# Side-chain fit between a minibinder and an HK97 gp10 family protein

A site built from helices and loops asks a binder to do several things at once: cover exposed hydrocarbon, replace the water around backbone polar groups, and accommodate charged neighbours. The target here, an HK97 gp10 family phage protein from Hyphomicrobiales, presented such a surface, with leucines and prolines lying among arginines and other charged residues.

The target sequence was: MPNVLKVQGLEALNRKLARMPAAAKTQIRAALDSSADEMVSMARTLAPVLEGDLKNSIEKIDGSHELQILVRAGGGAAGLAYIAEYGHGKAAPRPFFWPAYRSLRKRIRSRLTRAINKAAKGAAK

The starting minibinder, of 78 residues, was: SKEAEELLKEMEALLKQAEELLKEVKKTGDEEKIAFVEALIASIKILYELFKKKRGKKVDKVRAQLEQYKALVKKTAQ

Backbone model:
């Protein structure tokens, strides 16, 4: 899947996270949502167009379960984000999506770790 | 217009700053940071060329985007 980021906790923790109380999941979901919003904003800033379909194609959507949010580039016109990121024919690559994520990766991981730890402590009470 | 000429000059200056930043970041070997600065330079170049092609239209949106790029260059240089 080109240019799709899964904003989530570690997959090894999926069963543990799924068993948490609803209030704890809501707290974790809020951290995921904030992280996804940051990624959308950075990717839109780096997108190599003044305005248009590429920036608007960068969106946050629900993932496969309640503790996963996807950030995706490439709606509407098929392959537009892929062509920008990886190039095609004479169009040289102009990466924007993955550099945006890498610039935020440590902050996102730290935010999620703190949220999961806080939620786990609250659930143990 | 006068503001359009200012924006173009500011973009040219920012590109010089970002290219110098890229040289310094390459010395560190931090591949993630290198790729980010390369993406930022590419984005600034595209904004510059589109603004010239559009004969300076959408000045407010271009100013806002340029200020975002300036902030990213500054943050990355820290």
């Amino acid at each position: 899947m080109p240019n799709v980021l899964k904003v989530q906790g570690l997959e090894a923790l999926n069963r543990k996270l799924a068993r948490m109380p609803a209030a704890a999941k809501t707290q974790i979901r809020a951290a995921l949502d904030s992280s996804a919003d940051e990624m959308v904003s950075m990717a839109r800033t780096l997108a190599p167009v003044l305005e248009g379909d590429l920036k608007n194609s960068i969106e946050k959507i629900d993932g496969s379960h309640e503790l996963q949010i996807l950030v995706r580039a490439g709606g509407g016109a098929a392959g537009l984000a892929y062509i920008a990121e990886y190039g095609h024919g004479k169009a040289a690559p102009r990466p924007f999506f993955w550099p945006a994520y890498r610039s935020l990766r440590k902050r996102i991981r730290s935010r999620l770790t703190r949220a999961i730890n806080k939620a786990a402590k609250g659930a143990a009470k | 217009s006068k503001e359009a000429e200012e924006l173009l000059k500011e973009m040219e200056a920012l590109l010089k700053q970002a290219e110098e930043l890229l040289k310094e970041v390459k010395k560190t070997g931090d591949e993630e940071k290198i790729a980010f600065v390369e993406a930022l330079i590419a984005s600034i170049k595209i904004l510059y060329e589109l603004f010239k092609k559009k004969r300076g239209k959408k000045v407010d949106k271009v100013r806002a985007q340029l200020e975002q790029y300036k902030a990213l260059v500054k943050k990355t240089a820290q």

All structures and outcomes described here came from computational prediction, and no affinity was measured. Each mutant was compared with the parent sequence, meaning the best design available at that point.

## Helices 2 and 3 at the target surface

The first mutant combined Phe36 to Glu with Tyr69 to Phe, and its predicted affinity was essentially unchanged. On binder helix 2, Phe36 had rested against target Met42 and Ser103, whereas glutamate reached only Ser103. On helix 3, Phe69 still lay against target Thr45 but, lacking the hydroxyl, lost the hydrogen bond to its backbone. A new hydrogen bond from binder Glu32 to the backbone of target Arg105 may have offset these losses. Neither replacement was kept.

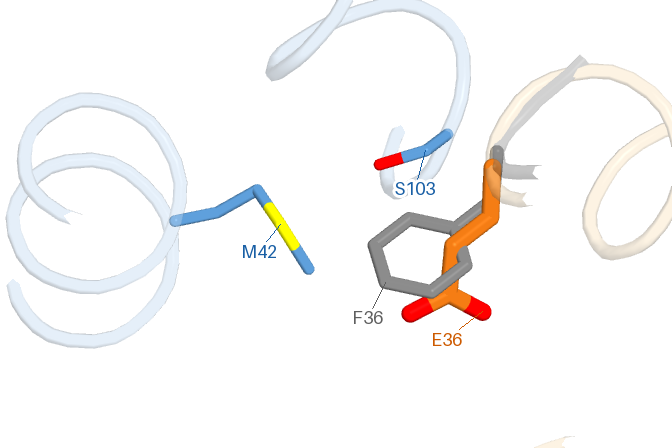
Phe36 to Glu beside target Met42 and Ser103, with the old binder laid onto the new pose, the old side chain gray, the new one orange and target residues blue. These views use one predicted model apiece and draw its polar contacts as dashes; a bond that most other predictions lack is treated as absent in the text.

Phe36 to Met, together with Leu66 to Tyr, gave a mutant predicted to bind more tightly. Methionine preserved the contacts with target Met42 and Ser103, and its flexible, nonpolar chain may have fitted them better than a rigid ring. Position 66, on helix 3, made no lasting target contact before or after, although an indirect effect could not be excluded. Both replacements entered the parent sequence.

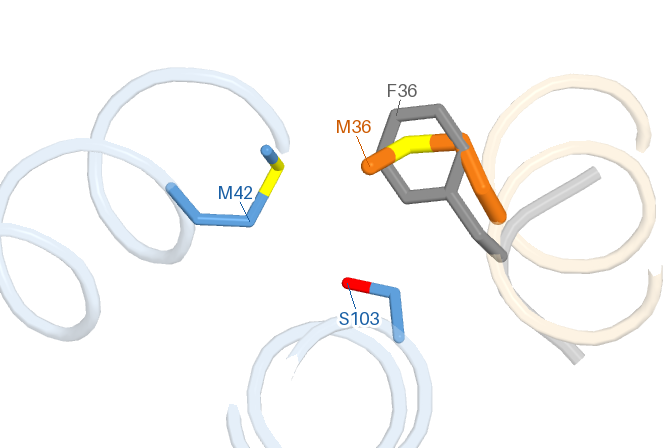
Phe36 to Met beside target Met42 and Ser103, with the old binder laid onto the new pose.

Changing Lys61 to Glu left predicted affinity about where it was. The lysine, on helix 3, had leaned against target Val49, which glutamate only grazed. Neither that contact nor the positive charge appeared essential, but without an improvement the parent sequence kept its lysine.

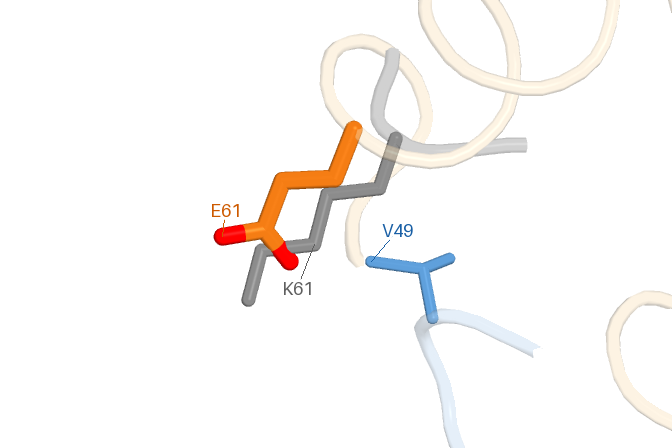
Lys61 to Glu near target Val49.

Predicted affinity was higher when Ser43 to Ala was paired with Lys75 to Ala. Ser43, on helix 2, had formed a hydrogen bond to the backbone of target Leu46 in the starting design, but in the parent sequence it merely brushed that residue, as did alanine. Position 75, on helix 3, had no consistent target contact in either form. Elsewhere, binder Phe51 came to rest against target Leu50. Alanine favors helices and may have steadied the binding face, though the contributions of the two replacements could not be separated. Both were carried forward.

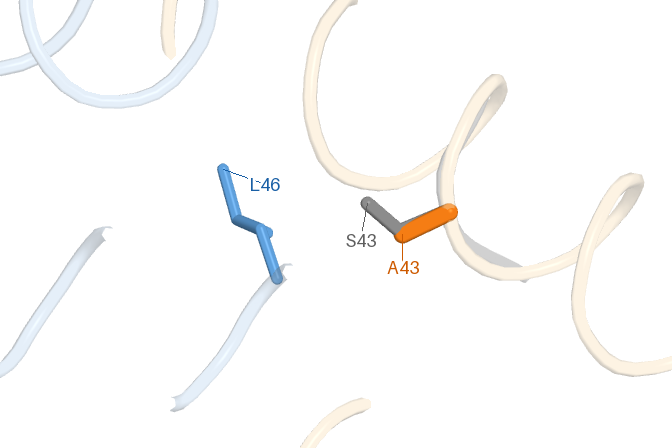
Ser43 to Ala near target Leu46.

## The middle of helix 2 and its surroundings

A mutant carrying Ala35 to Phe and Lys54 to Arg was predicted to bind far more weakly. In the parent sequence, these helix 2 residues lay against target Arg102 and at the edge of target Leu50, respectively. The mutant could not be placed reliably on the target, so its contacts were unknown. A bulky ring might have crowded target Arg102, but either replacement could have been responsible, and both were discarded.

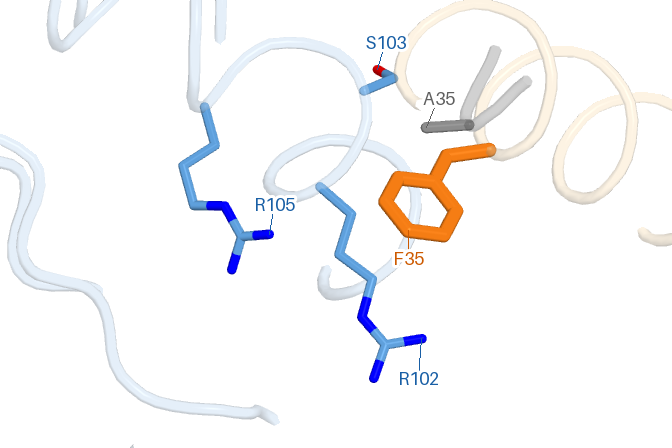
Ala35 to Phe with target Arg102, Ser103 and Arg105.

With Ala35 to Val and Ala43 to Gln, predicted affinity was much lower. The alanines had presented only methyl groups to target Arg102 and Leu46, and no dependable binding arrangement emerged once they were enlarged. This face of helix 2 may have had little spare room, and branched valine also suits a helix less well than alanine. The parent sequence retained both alanines.

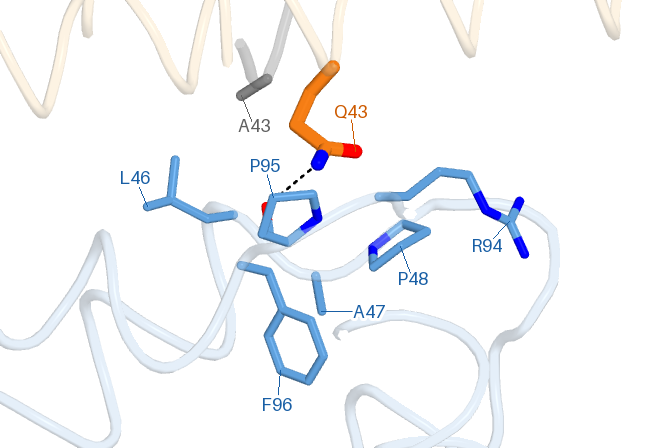
Ala43 to Gln with target Leu46, Ala47, Pro48, Arg94, Pro95 and Phe96.

Leu47 to Ile, combined with Leu72 to Val, lowered predicted affinity sharply. Binder Leu47, on helix 2, had only skimmed target Val49, and Leu72, on helix 3, had only skimmed target Thr45. Such marginal contacts did not explain why the mutant lacked a well-defined bound position. Both replacements introduced branching next to the backbone, which might have disturbed the helices or their packing together. Neither was adopted.

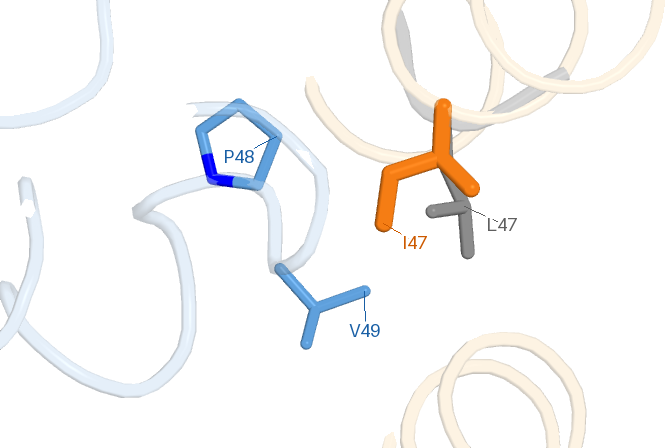
Leu47 to Ile near target Pro48 and Val49, with the mutant laid onto the earlier design's pose.

The mutant with Ile46 to Met and Lys61 to Ala was predicted to bind more weakly. On helix 2, methionine met target Pro48 and Arg94 just as isoleucine had, while Ala61 kept little of the contact with target Val49. Binder Ala39 gained contact with target Leu46, but binder Glu32 lost a salt bridge to target Arg107. The earlier tolerance of glutamate at position 61 cast some suspicion on the longer methionine, without establishing it as the cause. The pair was set aside.

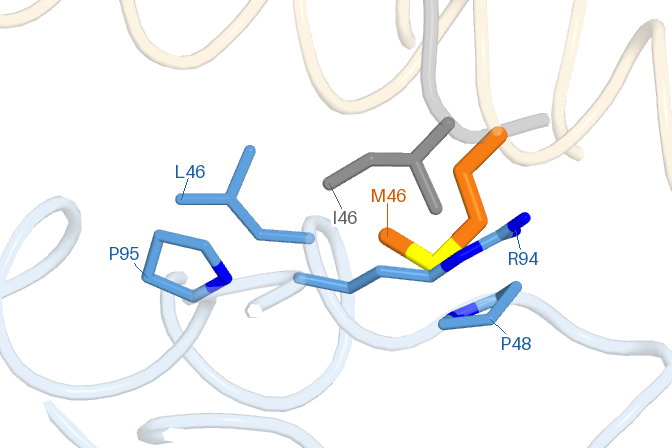
Binder Ile46 to Met with target Leu46, Pro48, Arg94 and Pro95.

## Around the target's Leu50 loop

Lys54 to Met, made alone, gave a far lower predicted affinity. This lysine, near the end of helix 2, had made only glancing contact with target Leu50, yet the mutant's placement on the target became uncertain. The contacts offered no explanation, although a charged, well-hydrated side chain may have suited the rim of the interface better than a nonpolar one. Lysine was retained.

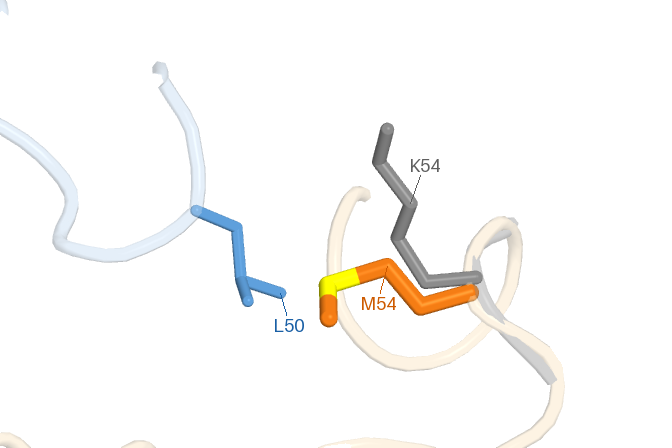
Lys54 to Met near target Leu50, with the mutant laid onto the earlier design's pose.

After the replacement of binder Leu50 to Arg, the design was predicted to bind much more weakly. This helix 2 leucine had nestled against target Pro48, Leu50 and Glu51, and no trustworthy complex was obtained with arginine. Although target Glu51 offered an opposite charge, placing a large charged group against proline and leucine probably cost more than a salt bridge could repay. The leucine stayed.

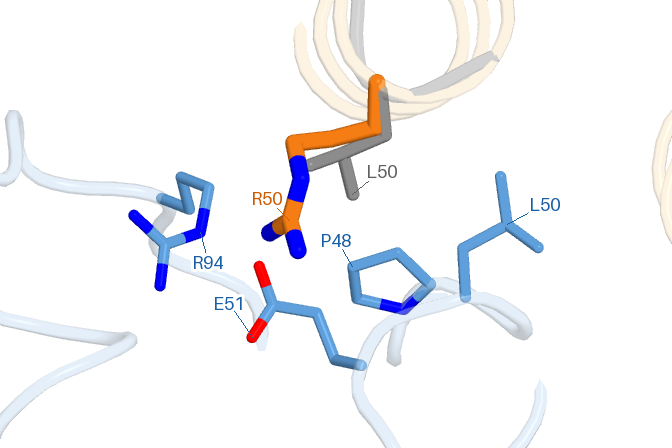
Binder Leu50 to Arg with target Pro48, Leu50, Glu51 and Arg94, the mutant being laid onto the earlier design's pose.

For Lys54 to Val, predicted affinity fell steeply. The light touch on target Leu50 gave way to an unresolved binding arrangement, and the mutant was discarded. Since both a flexible and a branched nonpolar residue had fared badly here, valine's poor helix propensity was unlikely to be the whole reason. Whether positive charge alone would suffice remained open, because arginine had been tried only alongside another replacement.

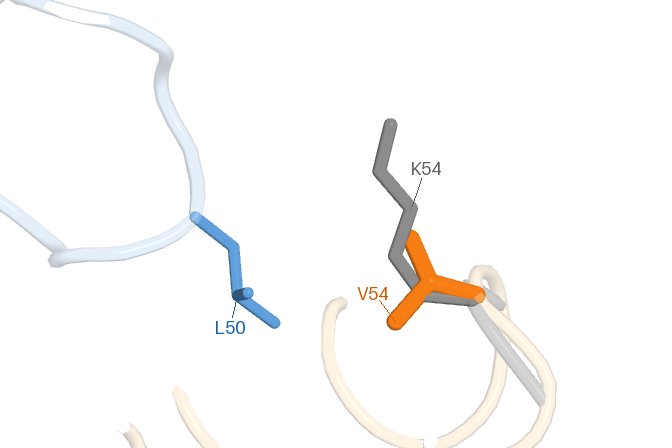
Lys54 to Val near target Leu50, with the mutant laid onto the earlier design's pose.

## Along the target segment from Met42 to Leu50

Together, Ala39 to Thr and Leu72 to Pro produced a mutant predicted to bind far more weakly. Binder Ala39 had sat against target Pro99, and Leu72 at the fringe of target Thr45, but the new contacts could not be assigned with confidence. Threonine may have crowded a close approach of helix 2, while proline, which lacks a backbone amide hydrogen, may have disrupted helix 3. Neither replacement was carried forward.

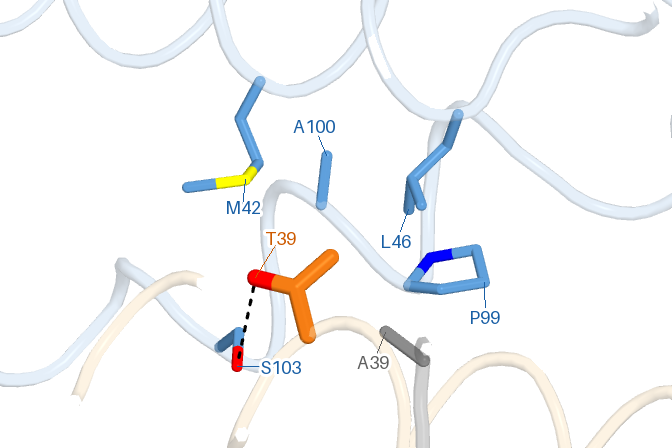
Ala39 to Thr with target Met42, Leu46, Pro99, Ala100 and Ser103.

Leu47 to Tyr resulted in a much lower predicted affinity. Where leucine had scarcely reached target Val49, tyrosine pressed against both that valine and target Leu50, and the binder shifted. Binder Ala43 gained contact with target Leu46, binder Leu50 met target Val49, and binder Lys58 formed a salt bridge with target Glu51. In exchange, binder Glu32 lost its salt bridge to target Arg107, and binder Met36 and Leu50 parted from target Met42 and Glu51, respectively. The ring seemed to gain local contact at the expense of the overall fit, and it was not kept.

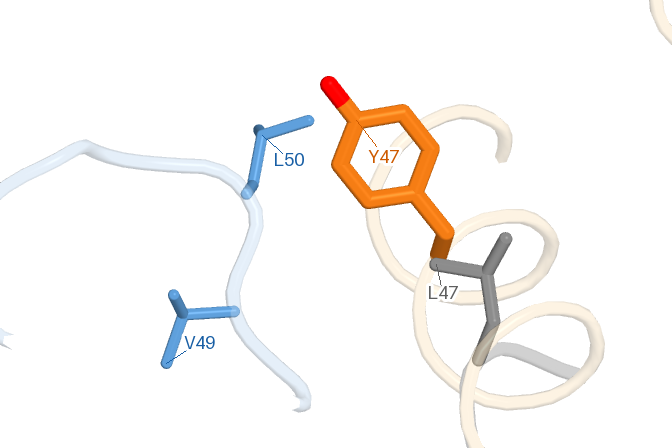
Leu47 to Tyr beside target Val49 and Leu50.

The combination of Lys57 to Leu and Tyr69 to Gln was predicted to bind far more weakly than the parent sequence. Position 57, in a binder loop, lost its faint contact with target Leu50. Gln69 hardly reached target Thr45, which tyrosine had both covered and held by a backbone hydrogen bond, and the binder adopted a different orientation. The earlier tolerance of Phe69 suggested that the ring mattered more than the hydroxyl, although neither mutant isolated this position. The parent sequence stood.

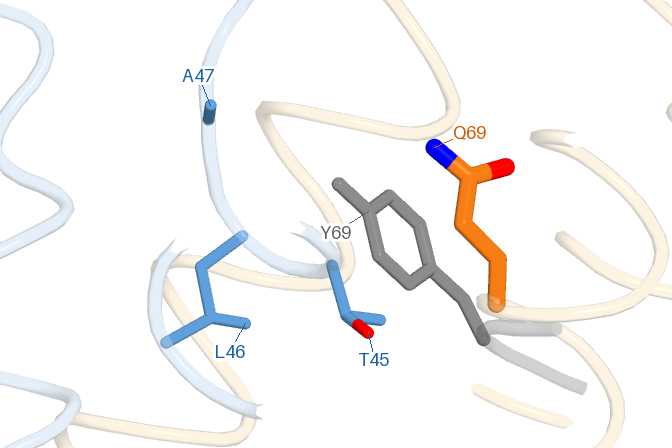
Tyr69 to Gln with target Thr45, Leu46 and Ala47.

Binder Ile46 to Ser gave a higher predicted affinity. Isoleucine had contacted target Pro48 and Arg94, whereas serine kept only Arg94. However, binder Ala39 and Ala43 now both rested on target Leu46, and binder Leu50 reached target Arg94. A smaller side chain plausibly let helix 2 settle closer, a reading consistent with the poorer result for the mutant containing Met46. A hydroxyl may also have been a more suitable neighbour for arginine. Ser46 joined the parent sequence.

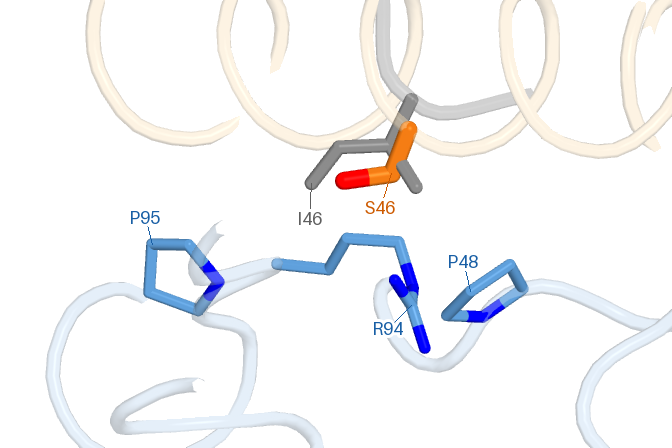
Binder Ile46 to Ser with target Pro48, Arg94 and Pro95.

## Behind the binding face

Lys23 to Glu and Ile44 to Gln together lowered predicted affinity. Neither position, on binder helices 1 and 2 respectively, made persistent target contact before or after, so the interface contacts did not account for the result. Reversing a charge or removing a nonpolar side chain might have unsettled the binder's own fold. Both replacements were dropped.

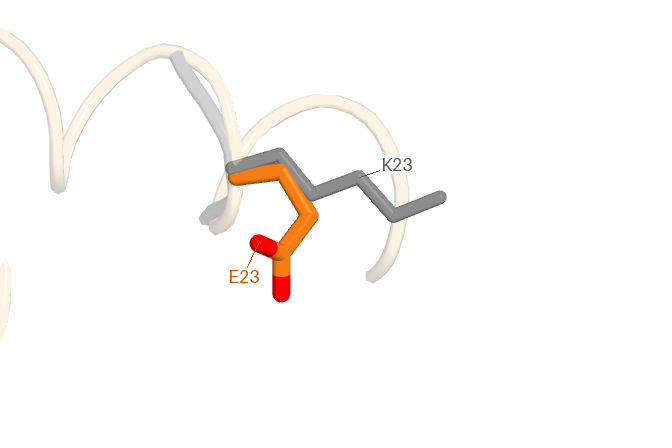
Lys23 to Glu, with no target residue close enough to be drawn.

## The interface as a whole

The best design was the mutant that introduced Ile46 to Ser, which also inherited Phe36 to Met, Leu66 to Tyr, Ser43 to Ala and Lys75 to Ala. It was predicted to bind far more tightly than the starting design, and its interface was modelled with confidence.

Its sequence was: SKEAEELLKEMEALLKQAEELLKEVKKTGDEEKIAMVEALIAAIKSLYELFKKKRGKKVDKVRAQYEQYKALVKATAQ

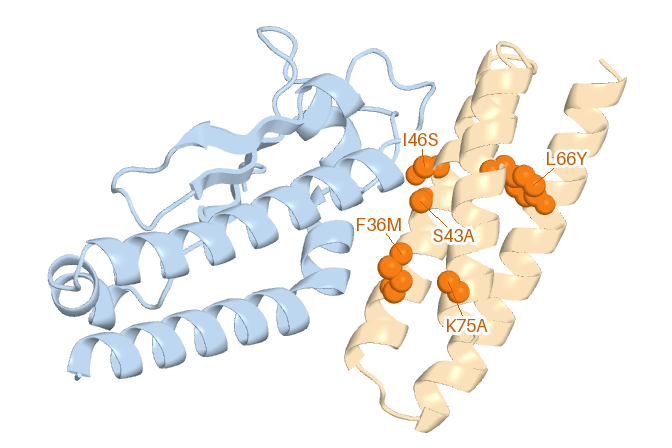
The whole final complex, with the target pale blue, the binder pale orange and side chains that differ from the start shown as orange spheres.

The predictions favored a binder whose helix 2 presented mostly small side chains along its middle: Ala35 against target Arg102, Ala39 against target Leu46 and Pro99, Ala43 against target Leu46, and Ser46 against target Arg94. Larger nonpolar residues flanked this strip, with Met36 on target Met42 and Ser103, and binder Leu50 and Phe51 on the target's Leu50 loop. Binder Lys54, Lys58 and Val62 also surrounded that target leucine. Helix 3 supplied hydrogen bonds, from Gln65 to the backbone of target Thr45, Ala47 and Val49, and from Gln68 and the aromatic Tyr69 to target Thr45, although the glutamines were never varied.

Single replacements argued most clearly against arginine at binder position 50, tyrosine at 47 and nonpolar substitutes for Lys54. Paired replacements argued more tentatively against enlarging the helix 2 alanines, lengthening residue 46, removing the ring at 69, or adding proline or β-branched residues to the helices. Above all, the predictions favored side chains that appeared to let the helices lie close to the target along their length.